Substitutions in a nanobody designed against a DUF2577 protein

The target was a DUF2577 domain-containing protein from Oscillospiraceae, possibly a single domain of it. The site spanned a helical stretch, several strands and neighboring loops, with both hydrophobic and polar residues.

Target sequence: MEENPYAGILEVVRTDADARSASPWVIGTVAATAPLTVMLGGIPLSGADLLVNPQLLPHEETAALSELKGSLEGSPAVSVTNGSLEAKALLGGVLVPGDRVAMLASADGQQYVVICKVVSA

Starting nanobody: QVQLQESGGGLVQAGGSLRLSCAASGTIFSILIMGWYRQAPGKERELVAGISPRGTTYYADSVKGRFTISRDNAKNTVYLQMNSLKPEDTAVYYCAVLNPGGGRSGEAKFYWGQGTQVTVSS

Predicted structure:
């Protein structure tokens, strides 16, 4: 029993057509950051309209420091020759009004995913 | 090809109300970002109200609390309910749609209606 060779060809044609019809990247401009508001063609998107790369927002990261050297004040004072420290740092890509961001529309067109900040080279 | 037809404009006394409608055809209405813009004589066209596909709304400060934008996906129509109208609201009102995927290289593409005149007498 042989497979229908036309079914395979149709699948390739549909897949290729779908890829060529995929929504392009769009560029938005940040209008505000609390809450994040992005202008697309002069119309603001915010809240439920957006999914945002968390690296663009304030976030925590764990930092580990090792081979620390120095002294601690006290009575008696203590010298540190090979210390280590693990800490949480508050980091974030700082978006400001006027920044440009690359976005992708979701497949259903209901949301935009904010991927990254972009600048002119 | 997206086509937009505005209706509902006219002459009204200050303090009155009008409801503008914009019927869209030639595209998938439910994914459109839609807005109402207005242009008074000698002035630039300005955004009055916008609505996202998910129904998130935006209003210019000058109309907040008086105007309400809404959409009816079953009728492919966006509305602008304008209450407590002032003479300063006198303008040609344009329906616009923004299709993010329709422009060049990530540019949004606007499609505009013909406009409907709103005149508010004092």
């Amino acid at each position: 029993m042989e497979e229908n060779p036309y079914a395979g060809i149709l699948e390739v044609v549909r897949t290729d057509a779908d890829a060529r019809s995929a929504s392009p990247w769009v560029i938005g401009t940040v209008a505000a950051t609390a809450p994040l508001t992005v202008m697309l063609g002069g119309i603001p998107l915010s809240g439920a309209d957006l999914l945002v790369n968390p690296q663009l927002l304030p976030h925590e990261e764990t930092a580990a420091l090792s081979e620390l050297k120095g002294s601690l004040e006290g009575s008696p004072a203590v010298s540190v020759t090979n210390g280590s420290l693990e800490a949480k740092a508050l980091l974030g890509g700082v978006l400001v009004p006027g920044d440009r961001v690359a976005m992708l529309a979701s497949a259903d067109g209901q949301q935009y995913v904010v991927i990254c900040k972009v600048v002119s080279a | 090809q997206v086509q937009l037809q505005e209706s509902g404009g006219g002459l009204v006394q200050a303090g009155g109300s009008l409801r503008l409608s914009c019927a869209a055809s030639g595209t998938i209405f439910s994914i459109l970002i839609m807005g109402w813009y207005r242009q008074a004589p000698g002035k630039e066209r300005e955004l009055v109200a916008g609505i996202s596909p998910r129904g998130t709304t935006y209003y210019a400060d000058s109309v907040k609390g008086r105007f309400t934008i809404s959409r009816d996906n079953a009728k492919n129509t966006v509305y602008l309910q304008m209450n407590s109208l002032k003479p300063e609201d006198t303008a040609v009102y344009y329906c616009a749609v923004l299709n993010p995927g329709g422009g060049r290289s990530g540019e949004a593409k606007f499609y505009w209606g013909q406009g409907t005149q709103v005149t508010v007498s004092s």

Residues are numbered sequentially along each chain, not by an antibody scheme. All structures and outcomes were computed, and none was confirmed by experiment. Each variant was built on the best design so far and compared with it.

The first variant combined P53Q and R54F in the nanobody's CDR2 with F110H in CDR3. The starting design had no reliable placement on the target, so the old residues had no assignable contacts. We would expect this variant to bind more weakly than the start. It too lacked a reliable placement, leaving the decline unexplained, and was set aside.

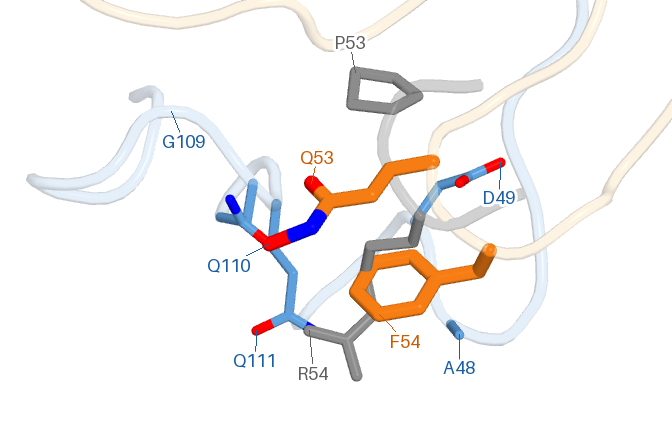
R54F and P53Q near target A48, D49 and Q110, with old side chains gray, new ones orange and target residues blue. In every panel, a dashed line is a polar contact in that particular model; the description keeps to bonds found in a majority of the models.

The next variant paired R54S with A108P in CDR3, again replacing residues without known contacts. Predicted binding improved, and both substitutions were kept. S54 lay against target A48 and hydrogen-bonded to D49 through both backbone and side chain, while P108 rested on target V26, L40 and G41. A short hydroxyl side chain suits a nearby carboxylate, and proline offers a rigid nonpolar surface, so either could have helped.

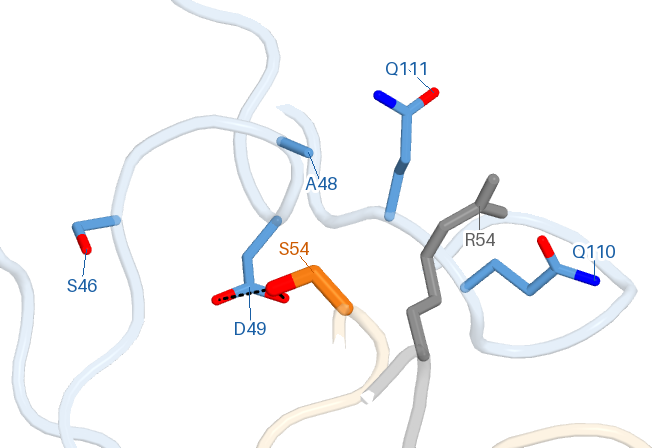
R54S with target S46, A48, D49 and Q110.

G35D in CDR1 was then combined with S52Y in CDR2. G35 had grazed target I43, and S52 had hydrogen-bonded to target D49. The pair was a large predicted loss, with no dependable binding geometry. Aspartate may have put a charge against a hydrophobic surface, or tyrosine may have been too large for the serine's place.

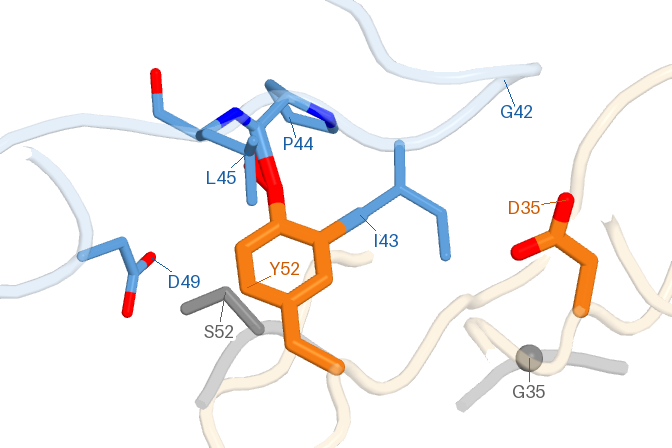
S52Y and G35D with target I43, L45 and D49.

Another variant joined Y58F in CDR2 to P108K. Y58 had lain against target P44, and P108 against V26, L40 and G41. In the model, the pair severely compromised binding, and the complex became uncertain. Lysine on that nonpolar patch seemed the likelier cause, though neither substitution was tested alone.

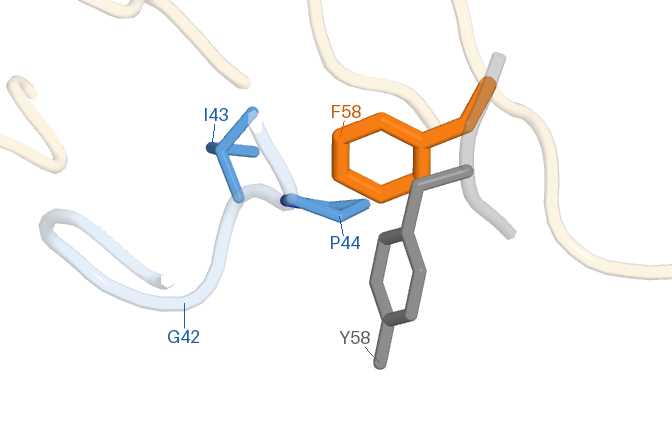
Y58F with target G42, I43 and P44.

G101R replaced a CDR3 glycine that had brushed target residues S23 through V26. According to the prediction, the nanobody held the target about as well as before, and the substitution was not adopted. R101 hydrogen-bonded to the backbone of target A22 and binder F110 met target I43, but P108 lost target L40. These changes may have offset one another.

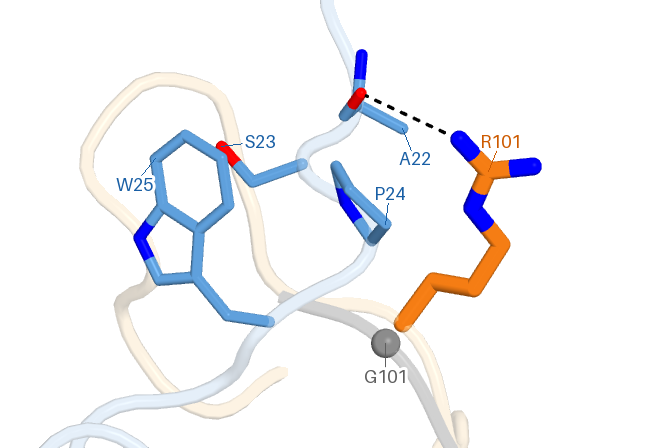
G101R with target A22, S23, P24 and W25.

I33V and G35M were tried together in CDR1. I33 had nestled against target I43, L45 and Y112, and G35 had only skimmed I43. We would expect far weaker binding from this variant, which could not be placed with confidence. Valine may have underfilled the hydrophobic patch, or methionine may have crowded a space that suited glycine.

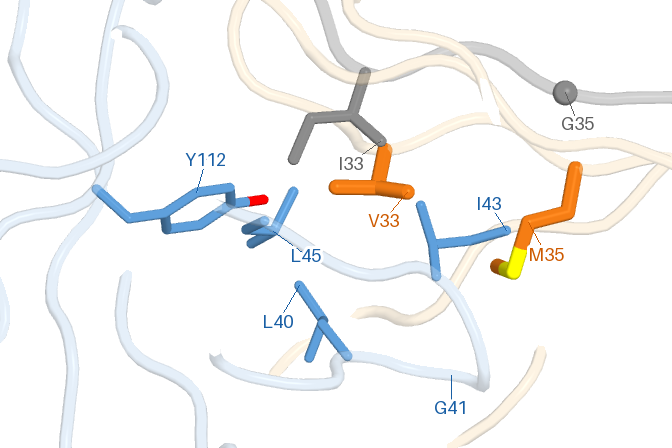
I33V and G35M with target L40, I43, L45 and Y112.

P100R and G102V altered CDR3. P100 had lightly touched target V26, A105 and Y112, while G102 had formed backbone-to-backbone hydrogen bonds with target S23 and W25. Predicted binding weakened sharply, and no reliable arrangement remained. Removing a proline and adding a β-branched residue may have changed the loop shape needed for that pairing.

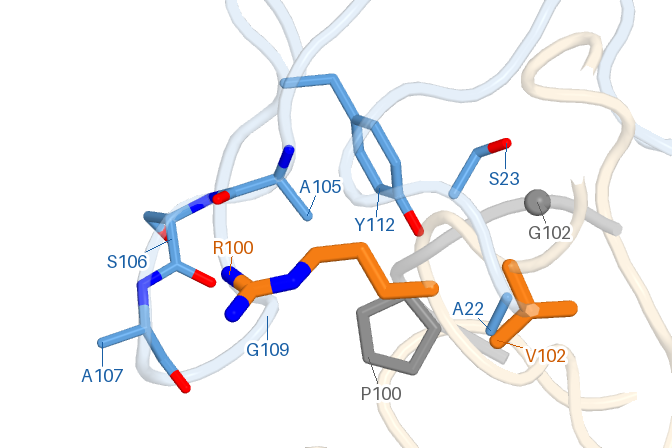
P100R and G102V laid onto the earlier design's pose, with target S23, A105 and Y112.

G102Q changed the same backbone-pairing glycine on its own. It was a predicted loss. Q102 made only glancing contact with target A22 and S23, G103 lost a hydrogen bond to S23, and P108 left target G41. Binder S30 gained a hydrogen bond to the backbone of target D108, and P100 settled against target A105 and Y112, but these apparently did not replace the backbone pairing.

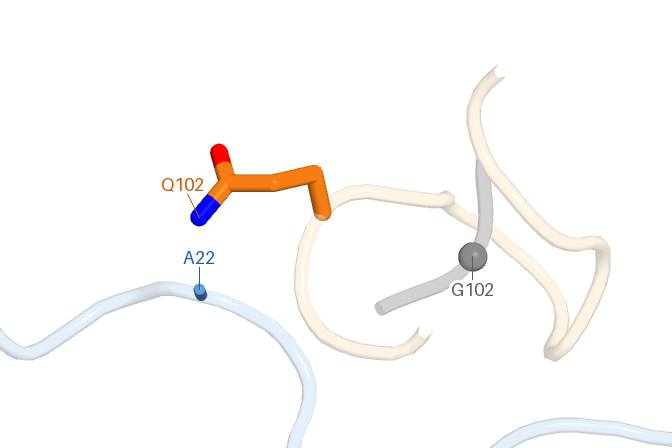
G102Q with target A22, the old binder laid onto the new pose.

S52T added a methyl group to the serine that had hydrogen-bonded to target D49. The substitution appeared to compromise modelled binding, and the placement became unreliable. Threonine retains a hydroxyl, so the result suggested a tight space, consistent with the earlier variant containing S52Y.

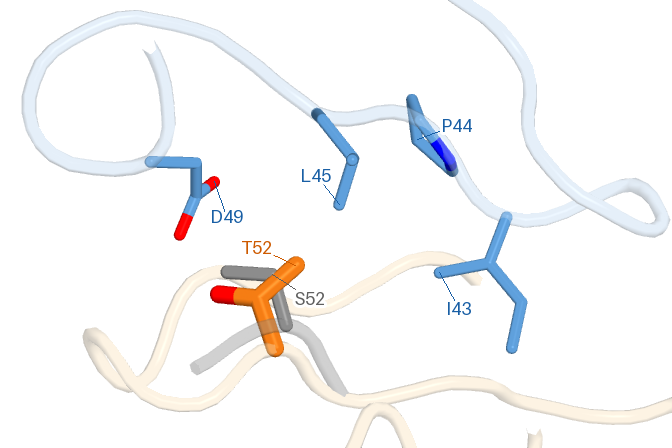
S52T laid onto the earlier design's pose, with target L45 and D49.

Y58K replaced the ring resting on target P44 with a flexible, charged chain. The nanobody was predicted to hold the target about equally well, and tyrosine was retained. K58 lay against target M39 and P44. Binder I33 gained target L40 and R104 gained S21, while framework L47 lost G42. The aromatic ring was apparently dispensable.

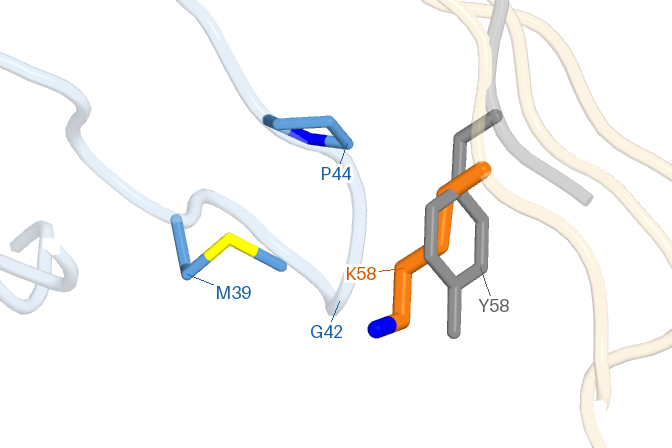
Y58K with target M39, G42 and P44.

G101A, G102M and G103K replaced a run of CDR3 glycines. G101 had brushed target S23 through V26, G102 had paired with the backbone of S23 and W25, and G103 had hydrogen-bonded to S23. We would expect much weaker binding, and no trustworthy complex emerged. Glycine permits backbone angles unfavorable to other residues, so the loop may no longer have fitted.

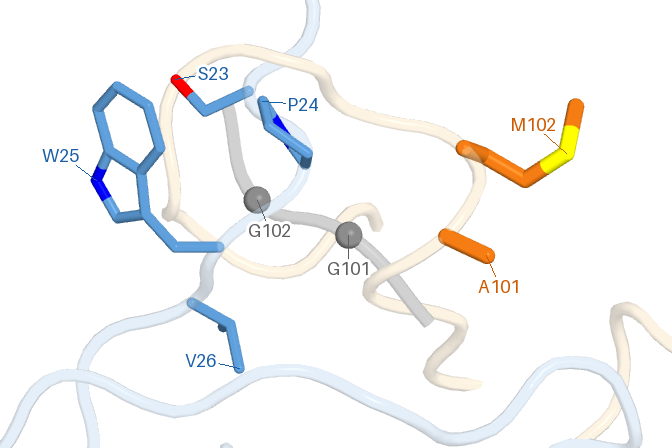
G102M and G101A laid onto the earlier design's pose, with target S23 through V26.

P100K, G101Y and G102F changed an overlapping stretch, where P100 and G101 had made light contacts and G102 had paired with the target backbone. Predicted binding held steady, and the variant was not carried forward. K100 found no stable partner, but Y101 lay against target D18, A19 and A22, and F102 against V26 and A105. Binder L32 gained target Q110 as I31 lost it, and L98 lost target L40. Aromatic packing may have compensated for the lost hydrogen bonds, so glycine at 102 was not indispensable.

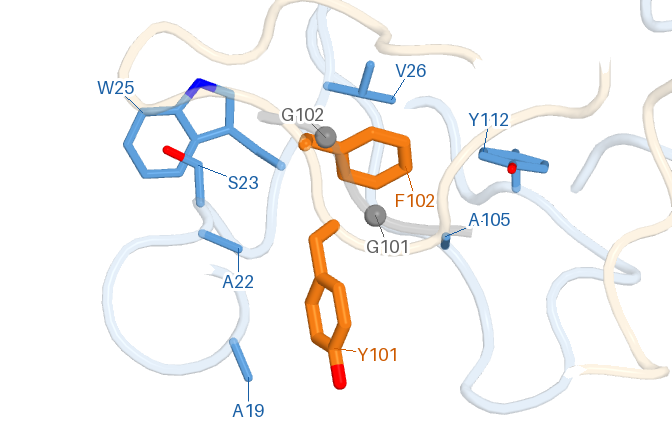
G102F and G101Y with target A19, A22, V26 and A105.

Y58G removed the side chain that had rested on target P44. This was a predicted gain and became part of the best design so far. G58 scarcely reached P44, while binder F110 gained contact with target I43. Removing bulk may have let the nanobody seat better, although the contacts alone did not explain the gain, since the neutral G101R variant had also brought F110 to I43.

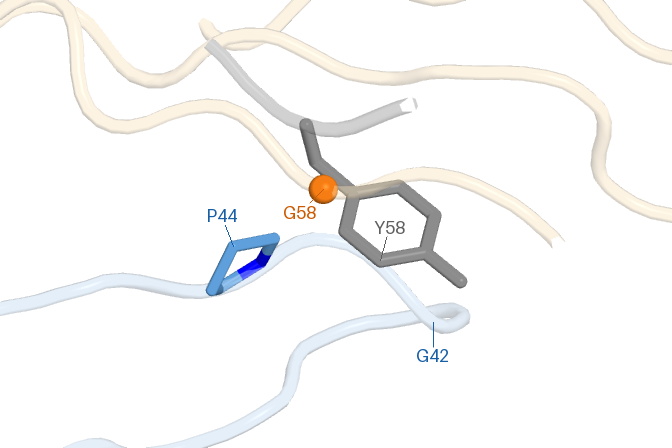
Y58G with target G42 and P44.

G101R, R104P and F110R were then combined in CDR3. G101 had brushed target S23 through V26, the R104 backbone had hydrogen-bonded to S23, and F110 had lain against G41 and I43. The combination appeared to boost modelled binding and was kept. R101 skimmed target A19 and A22 through V26, P104 kept the S23 bond and rested on S21, and R110 hydrogen-bonded to the G41 backbone. Binder L47 gained target I43, while Y37 lost a hydrogen bond to G41 and P108 lost V26. Proline may have stiffened the loop, and arginine suits a backbone carbonyl. G101R alone had been neutral in an earlier background, but no single substitution could be credited.

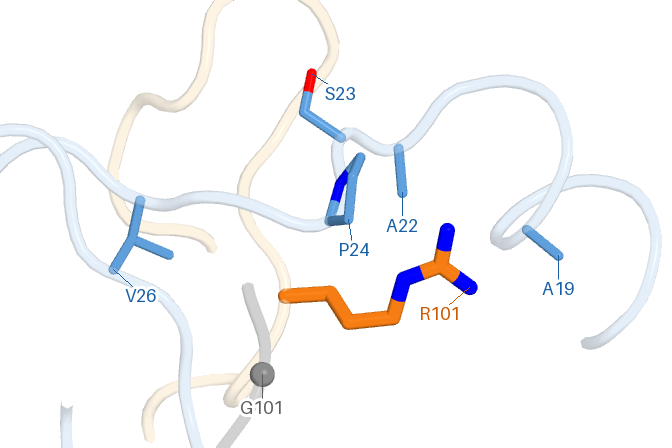
G101R with target A19, A22, S23, P24 and V26.

S30R lengthened a CDR1 residue that had no persistent target contact. According to the prediction, the nanobody was no better or worse at holding the target, so serine stayed. R30 reached target Q110, but this probably peripheral contact seemed to add little.

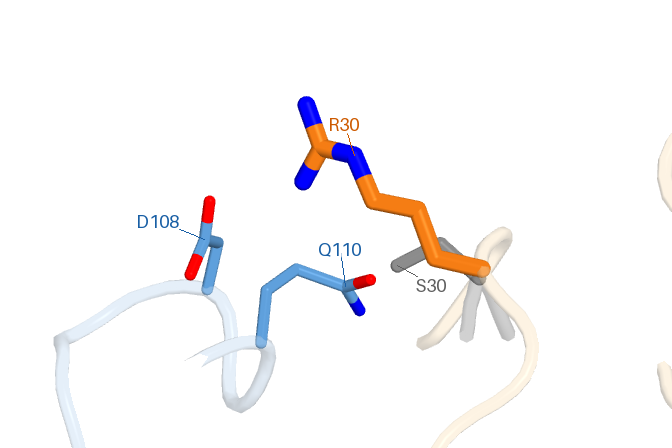
S30R with target D108 and Q110.

The best design overall carried R54S, Y58G, G101R, R104P, A108P and F110R. It was predicted to bind far better than the start, with moderate confidence in the interface.

Final nanobody: QVQLQESGGGLVQAGGSLRLSCAASGTIFSILIMGWYRQAPGKERELVAGISPSGTTGYADSVKGRFTISRDNAKNTVYLQMNSLKPEDTAVYYCAVLNPRGGPSGEPKRYWGQGTQVTVSS

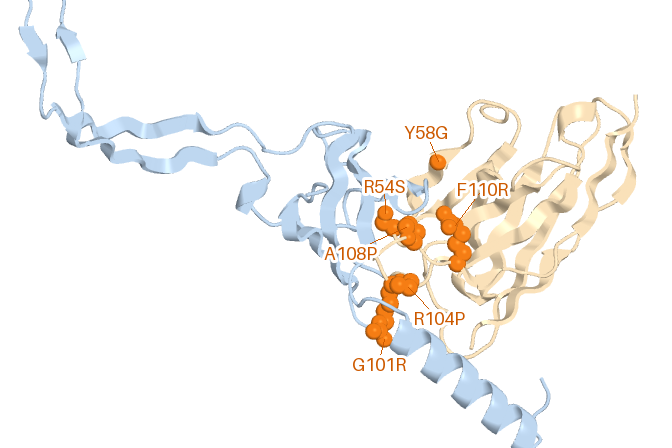
The final complex, with the target pale blue, the nanobody pale orange and side chains differing from the start as orange spheres.

The predictions favored nonpolar side chains against the target's hydrophobic surface: binder I33 on I43, L45 and Y112, L47 on G42 and I43, and L98 and P108 on L40. They favored small hydroxyl residues near target D49 and S46, supplied by S52, S54 and T56, and glycine at binder 58. In CDR3, they favored backbone hydrogen bonds from G102, G103, P104 and G106 to target S23, W25 and I27, with R110 reaching the G41 backbone. They argued against enlarging S52 or replacing G102 without compensating packing. Less certainly, because these substitutions came in combinations, they also argued against bulk or charge at binder 35, a shorter side chain at 33 and lysine at 108.